The target was a metal-binding protein from Gammaproteobacteria, possibly a single domain of it.

Target sequence: MRTFVPRWLVLTVGALPLLMACSEPEPPKPETQSSLTPPESQSMLAEQPATDLLQVFKSPSCGCCEGWIEHLDSAGLSTSAQHPADLAGVKTEHGIAPQYRSCHTAVSADGYVFEGHVPARYVQAFLAEPPTGAIGLAVPGMPVGSPGMEMGDDFMPYQVLLLKHDGDAEVYARVDSAADQ

Starting minibinder: QHMTRRERLERAAERYFEENRERMERRGLGRDLGLKVIMMYFDAYADEFDDEQELIDYVFDQIDIMLDQ

Every structure and outcome described here is a computed prediction, untested by experiment.

## Round 1: Met66Arg

Met66Arg, in the binder's third helix, weakened the modelled interaction. Methionine had rested against target Met156, whereas arginine only grazed target Pro140. The binder shifted, and its Arg27 lost a hydrogen bond to the backbone of target Pro157. The starting design remained the current lead.

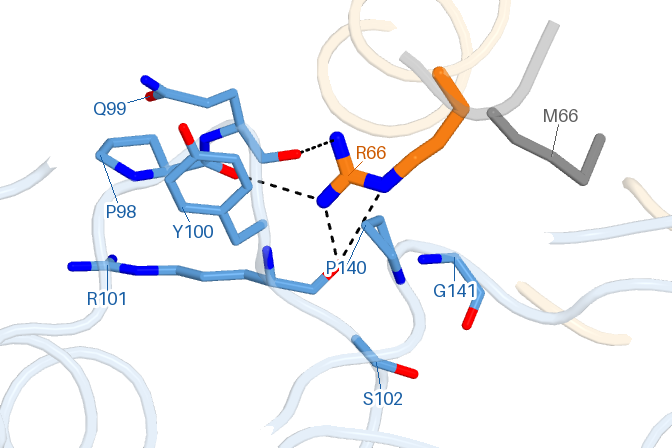
Met66Arg near target Gln99, Pro140 and Gly141, with the old side chain gray, the new one orange and target residues blue. In every panel, a dashed line is a polar contact in that particular model; only those that persist from model to model count as bonds in the text.

## Round 2: Glu48Ile

The second-helix swap Glu48Ile left the modelled interaction essentially unchanged and was not kept. Both side chains lay against target Leu87, so making this contact more hydrophobic brought no evident benefit.

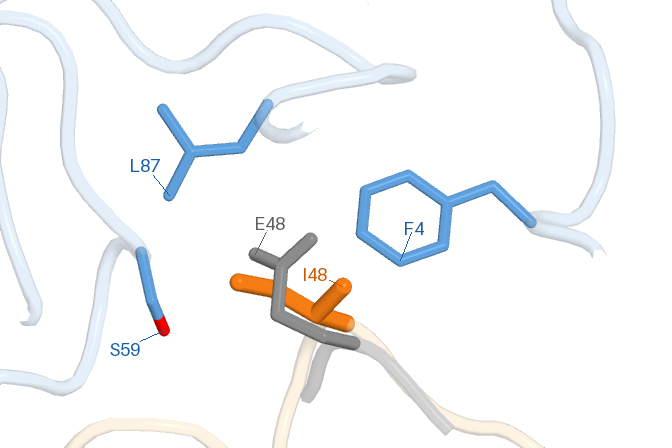
Glu48Ile with target Phe4, Ser59 and Leu87.

## Round 3: Tyr41His

With Tyr41His, in the second helix, the modelled interaction grew stronger, and this design became the current lead. Tyrosine had touched target Gly141 and Met142 and hydrogen-bonded to the latter's backbone. Histidine kept only the Met142 packing in this model, but binder Met66 gained contact with target Gly141, Met142 and Pro143. The smaller ring probably made room for that methionine.

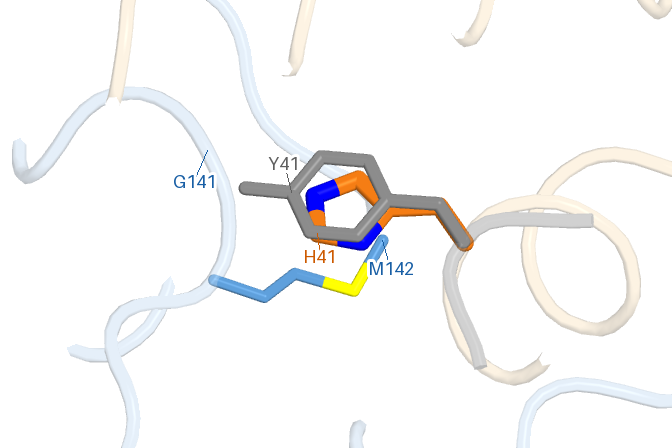
Tyr41His beside target Gly141 and Met142.

## Round 4: Tyr45His

Tyr45His, one turn along the helix, strengthened the modelled interaction and was carried forward. Tyrosine had contacted target Ser102, Cys103 and Met142, with hydrogen bonds to the backbone of Ser102 and Cys103. Histidine simply leaned on Cys103, so the contacts did not explain the gain.

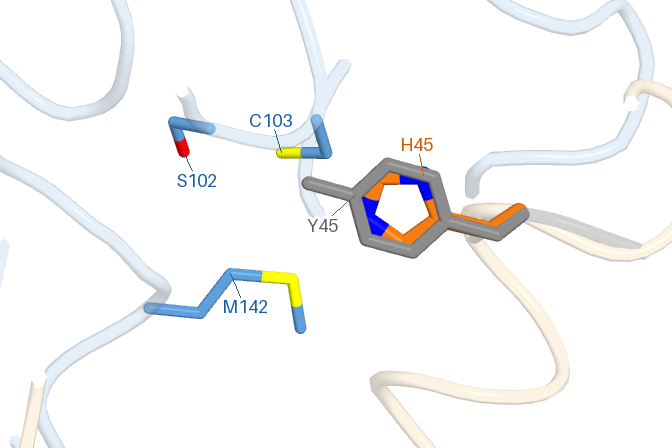
Tyr45His with target Ser102, Cys103 and Met142.

## Round 5: Ala44Asp

The modelled interaction became much weaker with Ala44Asp, which was discarded. This second-helix alanine had sat against target Met142. Aspartate instead met target Cys62 and hydrogen-bonded to the backbone of target Gly63, while binder Leu33 lost target Met151. The new bond may not have repaid the cost of stripping water from a carboxylate.

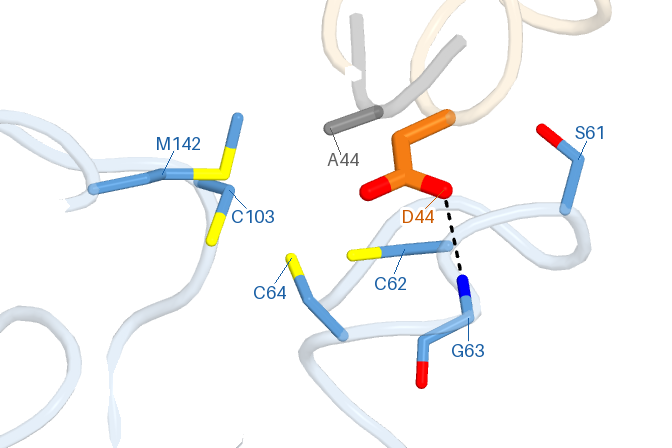
Ala44Asp among target Cys62, Gly63 and Met142.

## Round 6: Asp47Leu

Asp47Leu, in the second helix, made little difference to the modelled interaction, and the current lead stood. Aspartate had touched target Pro60 and hydrogen-bonded to target Ser61. Leucine lay against both, and the backbone of binder Asp43 picked up a bond to Ser61, perhaps offsetting the lost polar contacts.

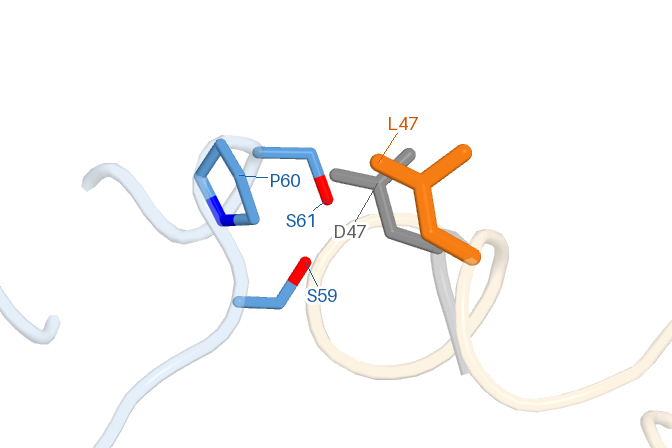
Asp47Leu beside target Ser59, Pro60 and Ser61.

## Round 7: Leu67Asp

Leu67Asp sharply weakened the modelled interaction and was dropped. The third-helix leucine had only brushed target Met156, and aspartate found no steady partner. Elsewhere, binder Leu33 lost target Val144, and binder His41 lost a hydrogen bond it had by then formed to the target's Met142 backbone. Leucine may have supported the interface indirectly, by steadying the binder's fold.

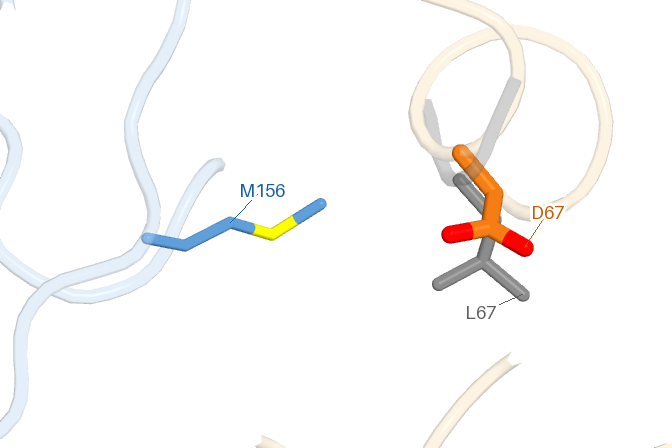
Leu67Asp with target Met156.

## Round 8: Met66Arg

Tried again on the current lead, Met66Arg made the modelled interaction far weaker and was rejected. Methionine now spanned target Gly141, Met142, Pro143 and Met156, of which arginine retained only Gly141. The binder moved, its Arg27 losing target Met156 and Pro157, and its Lys36 losing target Met151. A charged group apparently suited this largely nonpolar patch poorly.

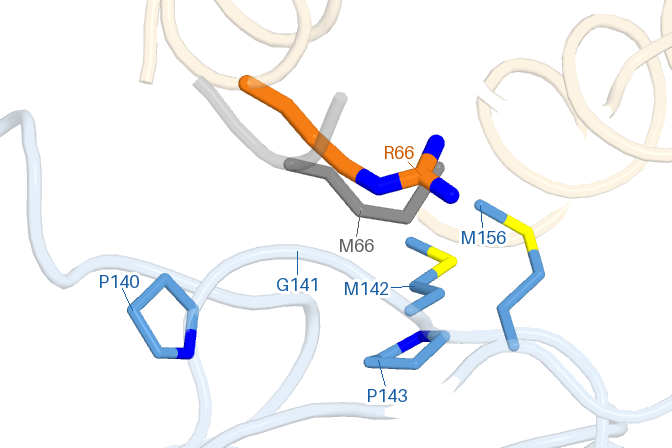
Met66Arg among target Gly141, Met142, Pro143 and Met156.

## Round 9: Leu29Lys

A much weaker modelled interaction followed Leu29Lys, so leucine stayed in the loop between the binder's first two helices. Lysine preserved the contact with target Met156 and added target Val144, but binder Lys36 lost target Met151 and binder Asp47 lost a hydrogen bond to target Ser61. Placing a charge beside hydrophobic side chains plausibly outweighed the added contact.

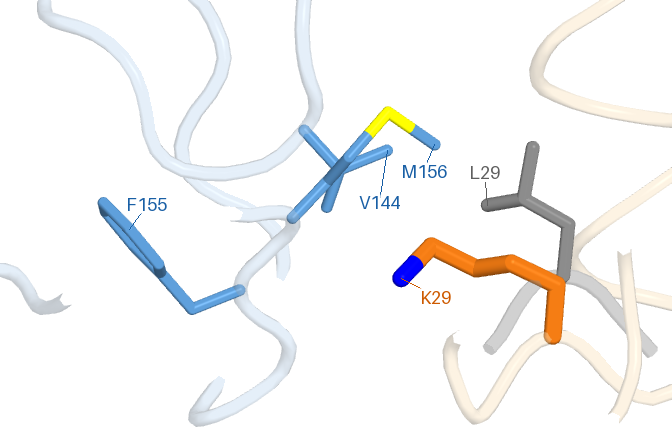
Leu29Lys near target Val144, Phe155 and Met156.

## Round 10: Leu33Phe

Leu33Phe, in the second helix, greatly weakened the modelled interaction and was set aside. Both residues contacted target Val144, Met151 and Asp154, although binder Met66 lost target Gly141. The bulkier, rigid ring may have fitted less well, but the contacts alone hardly explained so large an effect.

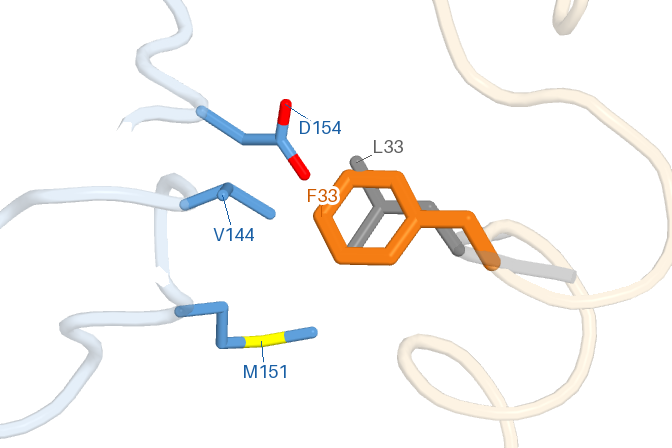
Leu33Phe with target Val144, Met151 and Asp154.

## Round 11: Met40Ala

Met40Ala gave a stronger modelled interaction and joined both histidines in the current lead. From the second helix, methionine had reached target Met149 and Met151, while alanine touched only Met149. Shortening a long, flexible side chain may have eased crowding, though the contacts offered no direct explanation.

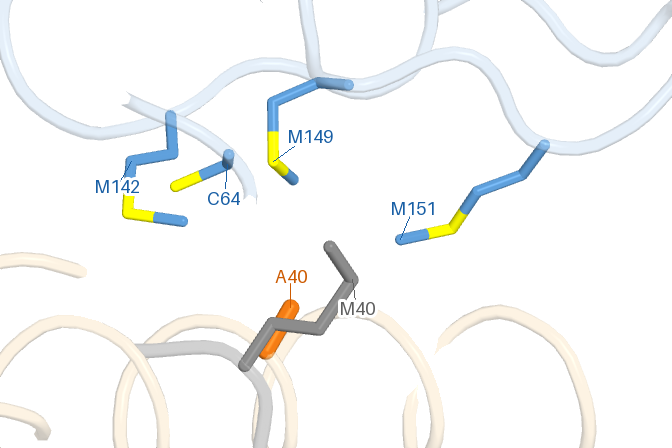
Met40Ala near target Met142, Met149 and Met151.

## Round 12: Ala44Glu

Ala44Glu weakened the modelled interaction and was not adopted. Glutamate kept alanine's contact with target Met142, added target Cys62 and Cys64, and hydrogen-bonded to the target backbone at Gly63 and Cys64. However, binder Ala40 lost target Met149, and binder Asp47 lost its bond to the target's Ser61 backbone. As with aspartate, partly burying a charge probably cost more than the bonds returned.

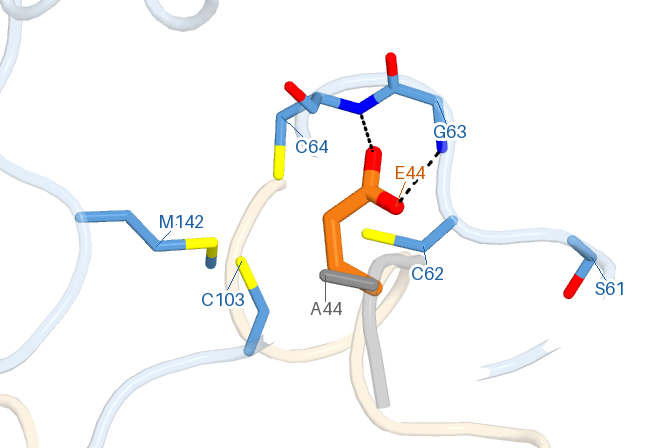
Ala44Glu among target Cys62, Gly63, Cys64 and Met142.

## Round 13: His41Met

The modelled interaction lost strength with His41Met, leaving the current lead in place. Methionine still touched target Met142 but could not reproduce histidine's hydrogen bond to its backbone. Binder Ala40 also lost target Met149, and gains elsewhere, including binder Val37 against target Met151, apparently did not compensate.

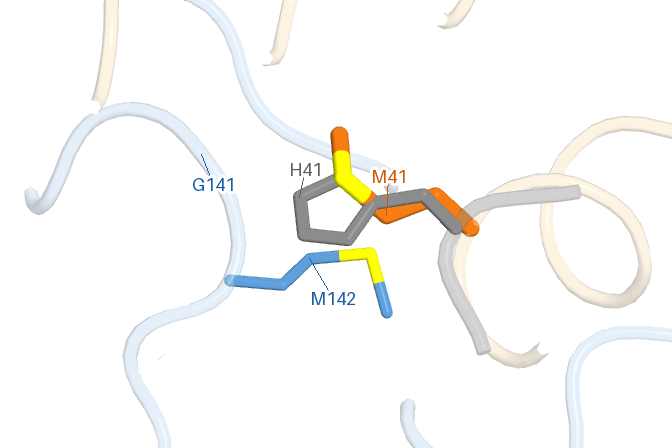
His41Met beside target Gly141 and Met142.

## Round 14: His41Tyr

Restoring the original residue through His41Tyr left the modelled interaction much weaker, so histidine stayed. Tyrosine kept the hydrogen bond to the target's Met142 backbone and regained target Gly141, but binder Met66 lost target Gly141, Met142 and Pro143. This mirrored round 3, supporting the idea that the larger ring obstructed Met66.

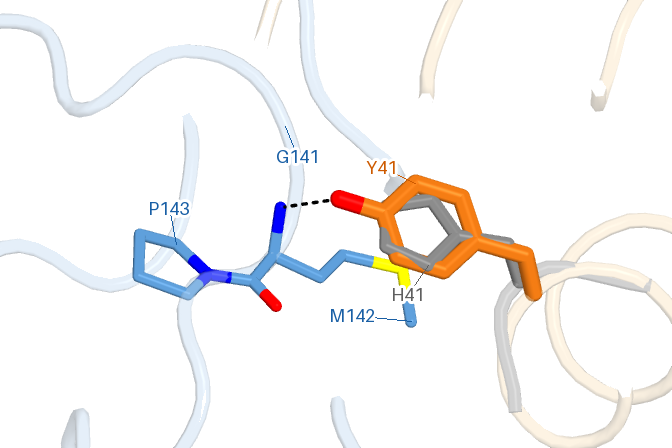
His41Tyr with target Gly141, Met142 and Pro143.

## Round 15: His41Val

His41Val weakened the modelled interaction substantially and was discarded. Valine maintained contact with target Met142 without the hydrogen bond, while binder Ala40 lost target Met149 and binder Met66 lost target Gly141. Being smaller than tyrosine was evidently not enough.

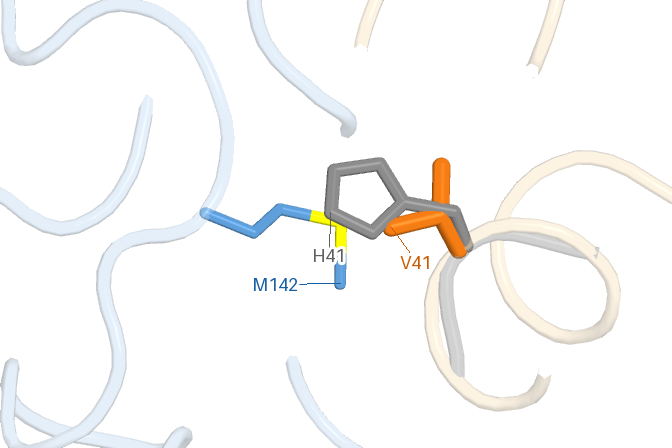
His41Val beside target Met142, with the old binder laid onto the new pose.

## Round 16: His41Ile

With His41Ile, the modelled interaction was far weaker, and the current lead held. Isoleucine touched target Met142 but lacked the hydrogen bond, and binder Leu33 and Ala40 lost target Val144 and Met149, respectively. Like valine, isoleucine branches close to the backbone, which can be awkward in a helix and may explain why both fared worse than methionine.

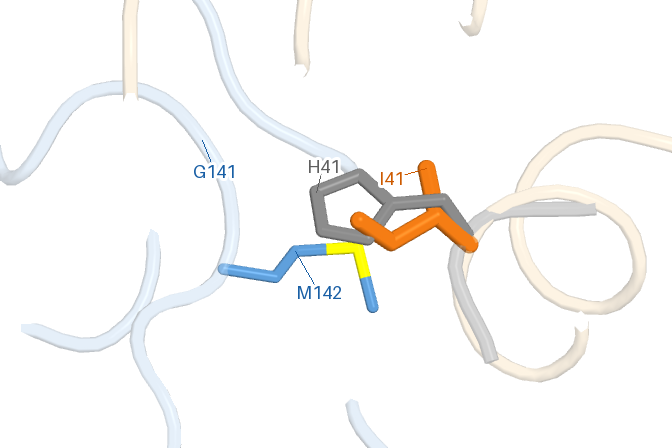
His41Ile near target Gly141 and Met142.

## What the predictions favored

The best design carried Met40Ala + Tyr41His + Tyr45His. Its modelled interaction was far stronger than the starting design's, and its interface was predicted with confidence.

Final minibinder: QHMTRRERLERAAERYFEENRERMERRGLGRDLGLKVIMAHFDAHADEFDDEQELIDYVFDQIDIMLDQ

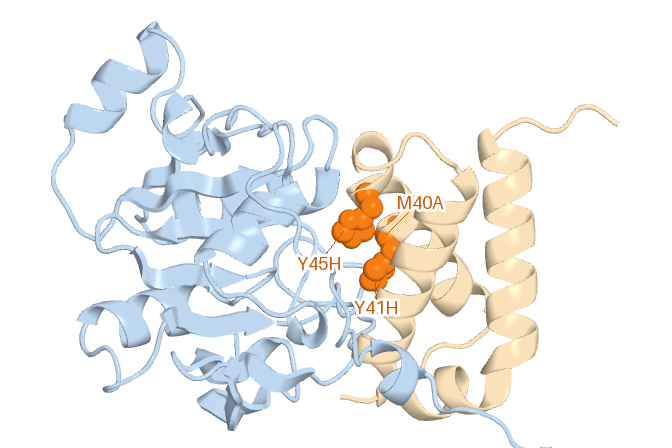
The final complex, with the target pale blue, the binder pale orange and the side chains of Met40Ala + Tyr41His + Tyr45His as orange spheres.

The predictions favored well-fitted nonpolar side chains against the target's methionine-rich loop: binder Leu29 at target Met156, binder Leu33 at target Val144 and Met151, and binder Met66 across target Gly141 to Pro143 and Met156. At binder position 41 they preferred histidine, probably because it could hydrogen-bond to the target's Met142 backbone while leaving room for Met66. Compact residues also did best nearby on the binder, with alanine at 40 and 44 and histidine at 45. Binder Arg27 and Asp47 supplied hydrogen bonds to target Pro157 and Ser61, although positions 47 and 48 each tolerated a hydrophobic swap.

The changes to avoid in the binder, according to the models, were positive charge at 29 or 66, negative charge at 44 or 67, phenylalanine at 33, and tyrosine or a nonpolar side chain at 41. This target appeared to reward fit and chemical match over additional contacts.